Designing a minibinder against a Saccharomycetales 5'-deoxynucleotidase

How can a small protein hold on to a surface made largely of charged and polar side chains? This site on a Saccharomycetales 5'-deoxynucleotidase mixes acids, bases and amides with a few nonpolar groups. Water already serves polar groups well, so a binder that covers them must offer suitable partners in its place.

The target sequence: MSIWKPEDHVPQEIKDLLAEEQPNYVMAFLNVVQLLKIQKRTGWLDFGINECESISDHMYRMGITSMMIKDPKVNKDACVRIALVHDLAESLVGDITPNDPVGKDEKHRRELDTINYLCDTFIAKYNEEAARQVLDDWLAYENVSTLEARYVKDIDKFEMLVQCFEYEKKYNAAKNLDQFWSAMSSIKTDEVKSWADDLFKRRTAFFKEHAK

The starting binder, 70 residues long: SEEEDAAFDRRLLKLTFDVFNNDDVDDAEEDLLDFVRGLSGAQRRRMRAVARKNLSPKQMVAFEALLRRA

Predicted complex (target, then binder):
């Protein structure tokens, strides 16, 4: 039985950079991050939205959205960091679907191994403090261990719903994306819930107009 | 009745979509399986018809695999 390892999924040109006598670890890490910029979000592809956003487009807009938080109990700078790193492991793991012979525990193992690998092999070689911060922010999101992580979980759902509505409008309601709206019930914080409630009212009005 | 059927469809689709699209719902798979275990034969036939209409082909394959655990 073959064990999935993150180093087996690093592109050769990055392996060549790491093999240099004096690697530029910042550049090597950015080459890994590029993989998030070119991978399309699988959820949209499954519904025939072939010119869809990348993983990094989603993460970026989550970071921007985190700046909008008004709740004074929240460190929104921490929310921005968490948003920017929460899907970092997908750079090497890719998008594991329910049809893959990979269960939830194995998916989690691959993602955890990957975040540790990226932190140890790339980031920490240049900046140990940054590596610790990236790992801690990723773990906070994965475990929902802070108020900031709870907010970013909510923003993940909200950002996806904003994107979903943008696609529903772009295709004049021709694509059935109803299933994504089940995420409304998973938004827990009052502030993000208020944003999502307004979005849903606008969607309801849009579909009412197009039902005529 | 049409009202009972609509309520059934909404609950089925909510549970199913949580499995496929909402990784924040703890026990989403078991919640769906518990729901399915309580269904009559007629309700199971309706469940499959509703799923076929609303799930992608890829999701439908995964849905059928999940149902074998019920």

All structures and binding outcomes here come from computer prediction, not laboratory measurement. Each mutant is made from, and compared with, the baseline, meaning the best design so far.

1. What does D23K, a charge reversal in a binder loop, do? Predicted binding is greatly improved, and this mutant becomes the baseline. The starting binder cannot be placed reliably on the target, whereas this one can. Its Lys23 lies near the similarly charged target Lys107, however, so the contacts do not explain the gain.

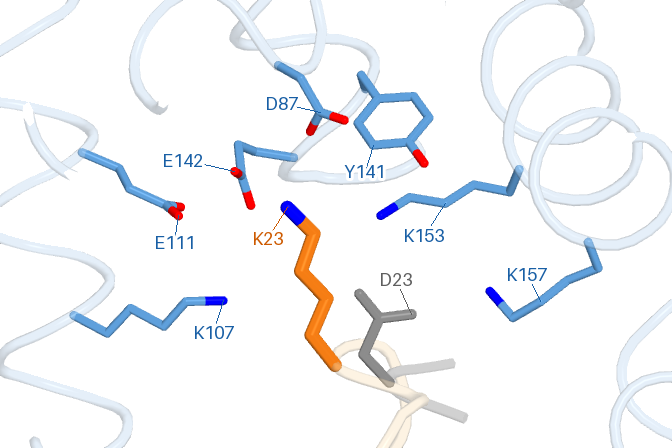
D23K, with the old side chain gray, the new one orange and target residues, including Asp87, Lys107 and Lys153, blue. Dashes in these pictures mark polar contacts in a single prediction; the discussion ignores those that don't recur across predictions.

2. How does L55V fare in another binder loop? It is predicted to be neutral and is not kept. Leucine and the smaller valine both merely graze target Phe47 and Gln179. A new hydrogen bond from binder Asn22 to target Lys157 brings no evident benefit.

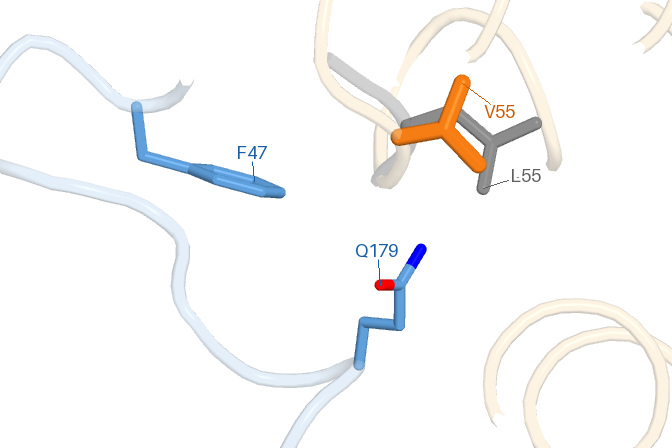
L55V beside target Phe47 and Gln179.

3. What if N22E adds an acid to the binder's first loop? The modelled interface deteriorates, and the baseline stands. Binder Glu22 exchanges the asparagine's hydrogen bond to target Ser186 for a salt bridge with target Lys157. Binder Asp24 loses its own bridge to that lysine, suggesting that the acids compete.

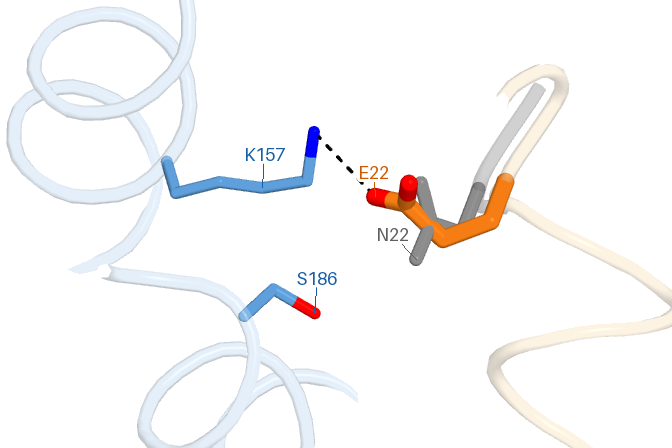
N22E with target Lys157 and Ser186.

4. What follows from Q59D in the binder's fourth helix? Predicted binding is reduced, so the glutamine stays. Binder Gln59 rests against target Phe47 and hydrogen-bonds to target Gln179. Aspartate gives up those contacts and sits near target Asp46, which probably repels it.

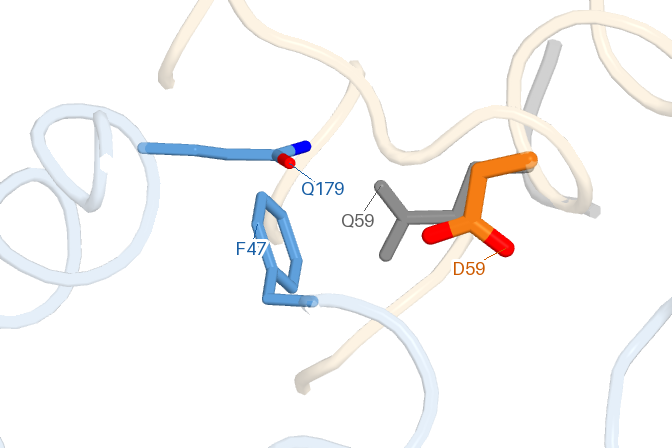
Q59D with target Phe47 and Gln179.

5. How do D18Q, D26E and N54T act together? Their predicted effect is strongly negative, and none is kept. In the baseline, binder Asp18 skims target Ser186, binder Asp26 pairs with target Lys104, and binder Asn54 hydrogen-bonds to target Asn176 and Gln179. The mutant has no reliable placement, and no single change can be blamed.

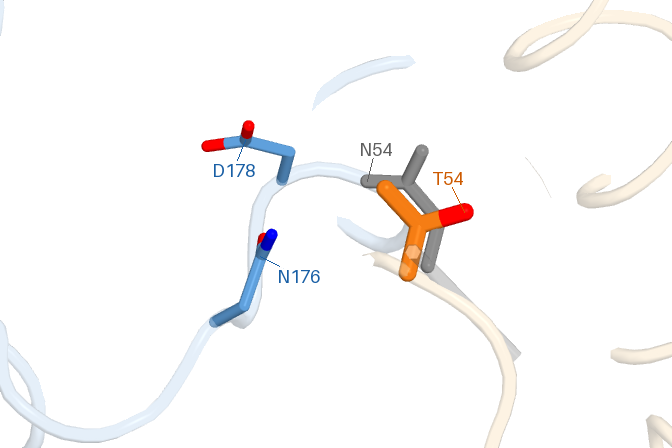
N54T with target Asn176 and Asp178.

6. What happens when V19F enlarges a side chain in the binder's first helix? The modelled interface improves, and the change joins the baseline. Valine makes no lasting target contact, but phenylalanine reaches target Pro98. Aromatic rings sit well against proline, which plausibly explains the gain. Binder Lys58 also settles against target Asp46.

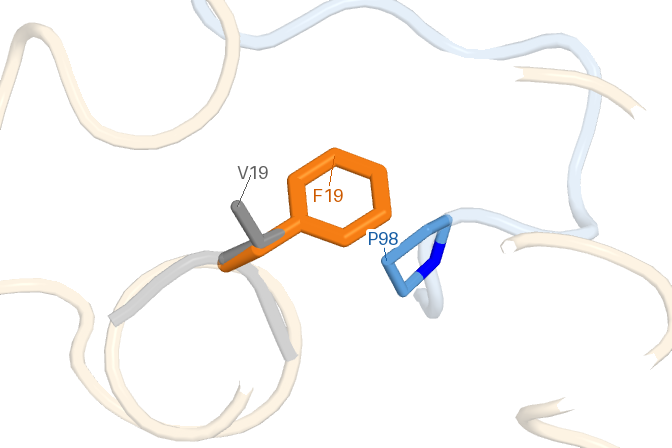
V19F beside target Pro98.

7. What comes of S56P, in the loop before the binder's fourth helix? It is predicted to be strongly deleterious and is set aside. Proline lies against target Asp46 and Phe47, as serine does, so the local contacts offer no explanation. Farther away, binder Lys14 loses its hold on target Ser182 and Ser186.

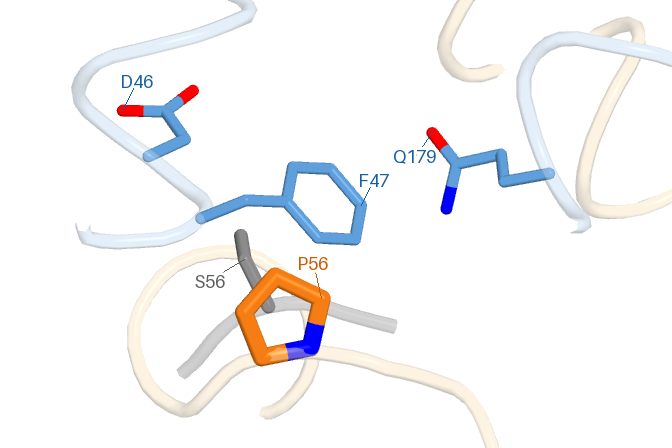
S56P with target Asp46, Phe47 and Gln179.

8. Does K58R, swapping one base for another in the binder's fourth helix, matter? Predicted binding is sharply reduced, and the baseline stays. Lysine touches target Asp46 and has a backbone hydrogen bond with target Asn99, while arginine salt-bridges the former and leans on the latter. That looks attractive, but binder Lys14 again parts from target Ser182 and Ser186, which may outweigh it.

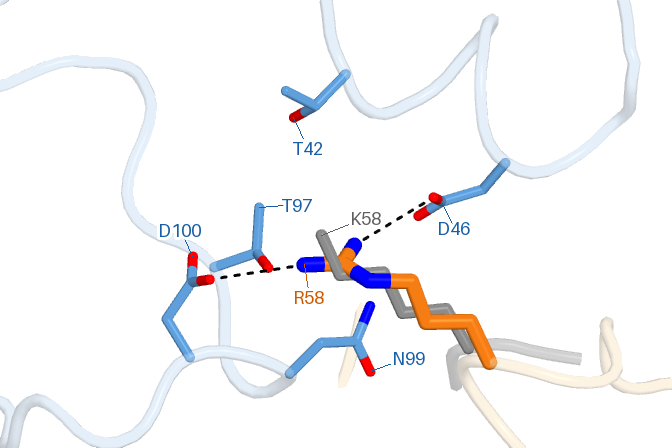
K58R with target Asp46, Thr97 and Asn99.

9. What does D24Y do in the binder's first loop? The modelled interface deteriorates greatly, and the change is dropped. Binder Asp24 forms salt bridges with target Lys153 and Lys157. Tyrosine instead lies against target Asp156, Lys157, Met160 and Ala183, and the binder shifts. The added bulk apparently cannot replace the charge pairing.

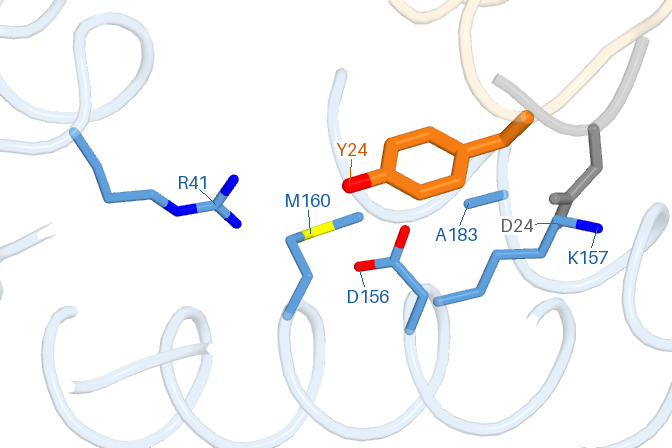
D24Y near target Asp156, Lys157 and Met160, with the old binder laid onto the new pose.

10. What about combining R52E, S56P and K58R? The predicted effect is strongly negative, leaving the baseline in place. Binder position 52, in the third helix, has no persistent target contact with either residue. Binder Pro56 and Arg58 make the same contacts as they do singly, and binder Lys14 once more loses target Ser182 and Ser186.

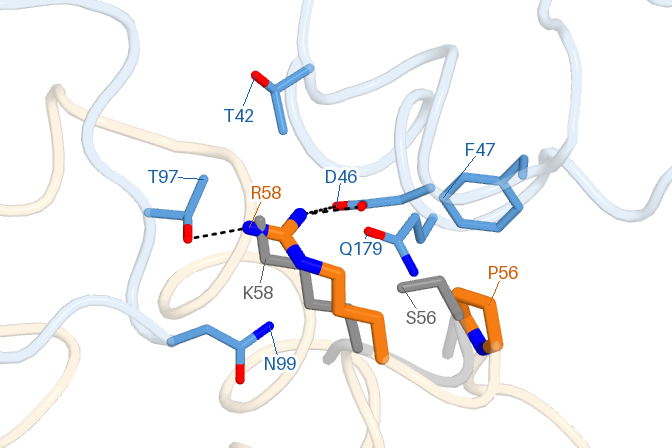
K58R and S56P with target Asp46, Phe47 and Asn99.

11. How does the binder respond to D24W? Predicted binding is greatly reduced, so aspartate remains. Tryptophan spreads over target Arg41, Asp156, Lys157, Met160 and Phe180 and hydrogen-bonds to that aspartate, but the binder sits differently. Losing the salt bridges to target Lys153 and Lys157 is again a likely cost.

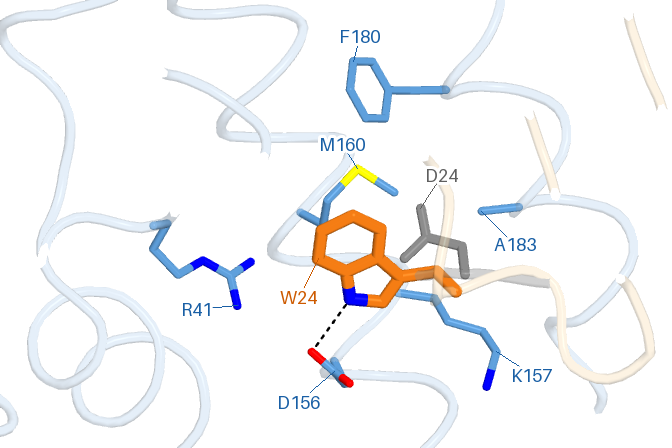
D24W near target Asp156, Met160 and Phe180, with the old binder laid onto the new pose.

12. What if D27Q removes another charge from the same loop? Predicted binding is unchanged, and so is the baseline. Binder Asp27 only brushes target Lys104, and glutamine finds no regular partner, so little seems to be at stake in this design.

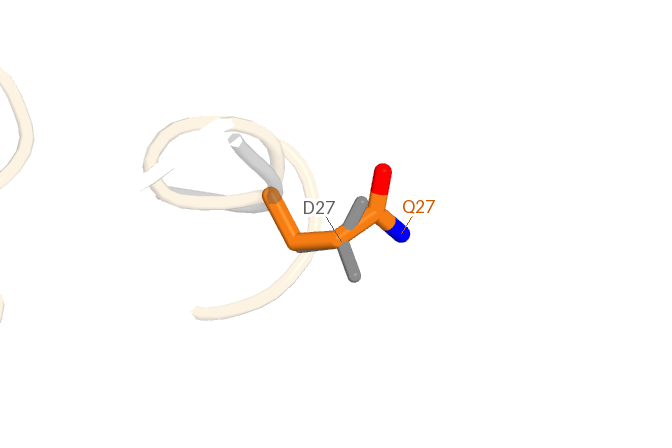
D27Q, with no target residue close enough to draw.

13. What results from K14H, D18F and K58H together? The set is predicted to be highly deleterious and is discarded. It replaces binder Lys14, which hydrogen-bonds to target Ser182, Ser185 and Ser186, the marginally involved binder Asp18, and binder Lys58, which meets target Asp46 and Asn99. No dependable binding position remains, and each change's share is unknown.

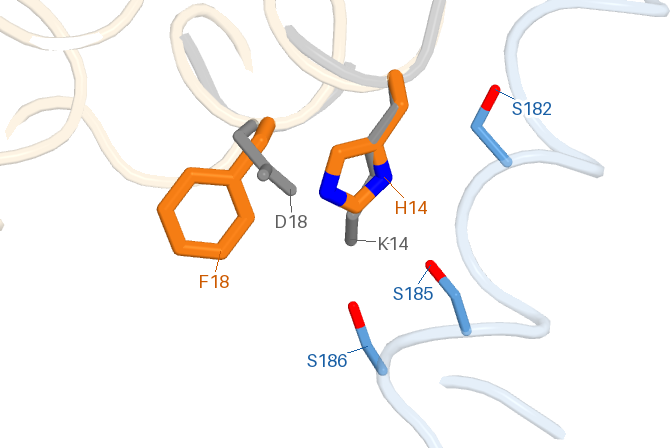
K14H and D18F near target Ser182, Ser185 and Ser186, with the mutant laid onto the earlier design's pose.

14. How does the aliphatic change D24L compare with the baseline? The modelled interface deteriorates severely, and leucine is not kept. It still touches target Lys153 but cannot form the aspartate's salt bridges to target Lys153 and Lys157. Together with the tyrosine and tryptophan results, this points to a need for negative charge here.

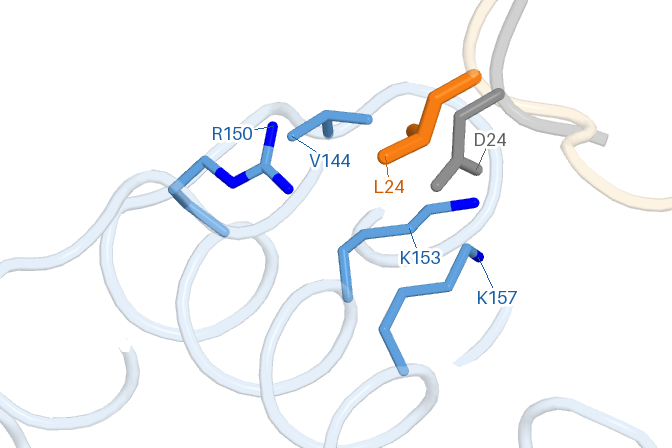
D24L with target Arg150, Lys153 and Lys157.

15. What does lengthening a binder loop acid through D26E do alone? It is predicted to be neutral and is not adopted. Either residue makes a backbone hydrogen bond with target Lys104, which presumably depends little on side-chain length.

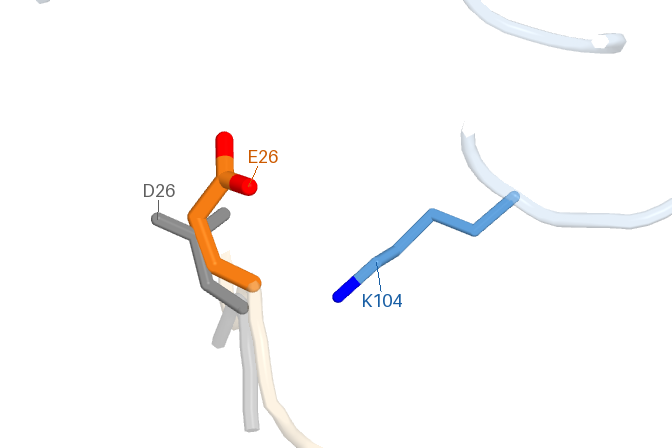
D26E beside target Lys104.

16. And what of shortening a binder amide through Q59N? The predicted effect is large and negative, so glutamine is retained. Asparagine loses the contacts with target Phe47 and Gln179 and scarcely reaches target Asn99. Since aspartate also does poorly here, glutamine's length probably matters.

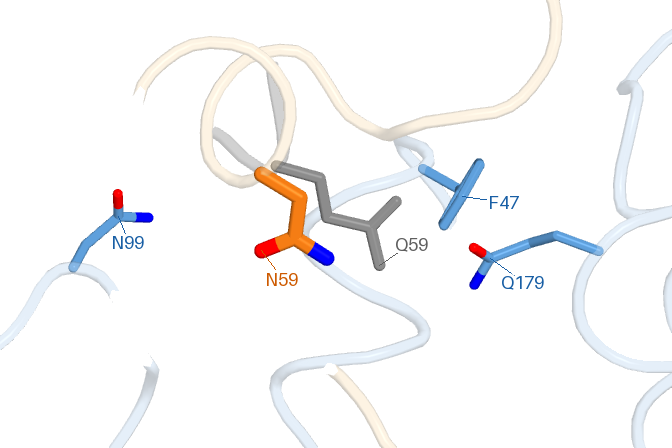
Q59N with target Phe47, Asn99 and Gln179.

17. How do A28P, S56P and K58R behave together? They are predicted to be beneficial, and all enter the baseline. Binder Pro56 keeps serine's contacts with target Asp46 and Phe47. Compared with lysine, binder Arg58 adds a salt bridge to target Asp46 and hydrogen bonds to target Thr97 and Asn99. Binder Lys14 loses target Ser185 but this time retains target Ser182 and Ser186, while binder Asp24 gains a bridge to target Arg150. Binder position 28, in the second helix, has no stable target contact before or after. Proline there may reshape the binder to accommodate the other changes, but no mutant isolates its effect.

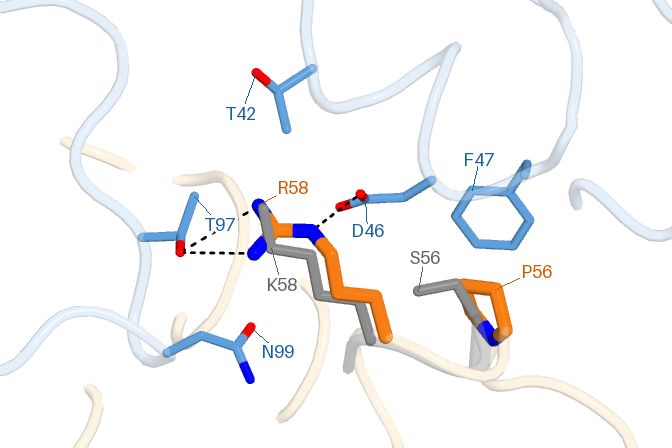
K58R and S56P with target Asp46, Phe47, Thr97 and Asn99.

18. What happens when K23D restores the binder's original loop residue? Predicted binding is improved, and the change is kept. Binder Lys23 by now pairs with target Asp87 and Glu90. Aspartate instead hydrogen-bonds to target Tyr141 and salt-bridges target Lys153, despite lying near target Asp156. Since the opposite change helps in the starting design, the preferred charge seems to depend on the rest of the binder.

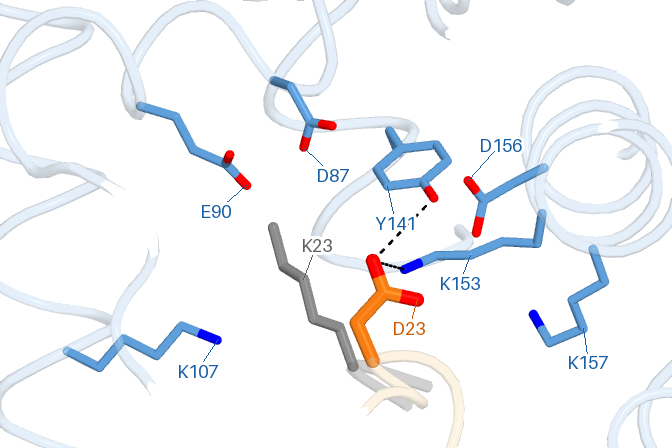
K23D with target Asp87, Glu90, Tyr141 and Lys153.

This last mutant is the best design overall, differing from the start by V19F, A28P, S56P and K58R. Its predicted binding is greatly improved over the start, and its interface is modelled with confidence.

The final sequence: SEEEDAAFDRRLLKLTFDFFNNDDVDDPEEDLLDFVRGLSGAQRRRMRAVARKNLPPRQMVAFEALLRRA

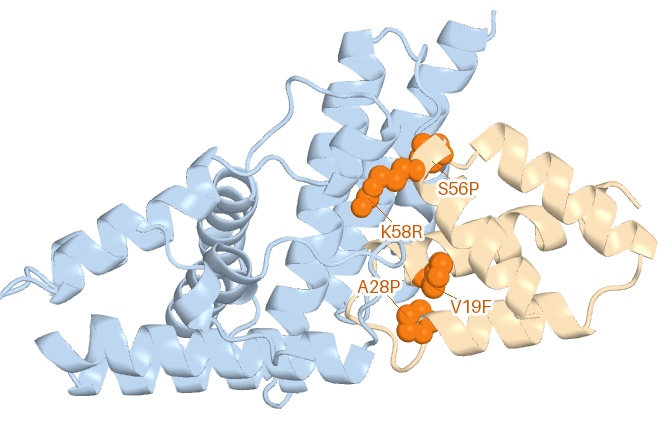
The final complex, with the target pale blue, the binder pale orange and side chains that differ from the start as orange spheres.

What, then, does this target want from a binder? The predictions most clearly favor aspartate at binder position 24, facing target Arg150, Lys153 and Lys157, and glutamine at binder position 59, long enough to reach target Phe47 and Gln179. They also favor an aromatic ring at binder position 19 against target Pro98. In the final model, binder Phe20 shares that proline and binder Phe17 covers target Met160 and Phe180, though neither is tested by a change.

Other preferences depend on context. Binder Pro56 and Arg58, near target Asp46, are favored together with binder Pro28 but not singly, and binder Asp23 is favored once the other changes are in place. The predictions argue against nonpolar or aromatic replacements for binder Asp24, shorter side chains at binder position 59, a competing acid at binder position 22, and local gains that pull binder Lys14 away from target Ser182 and Ser186.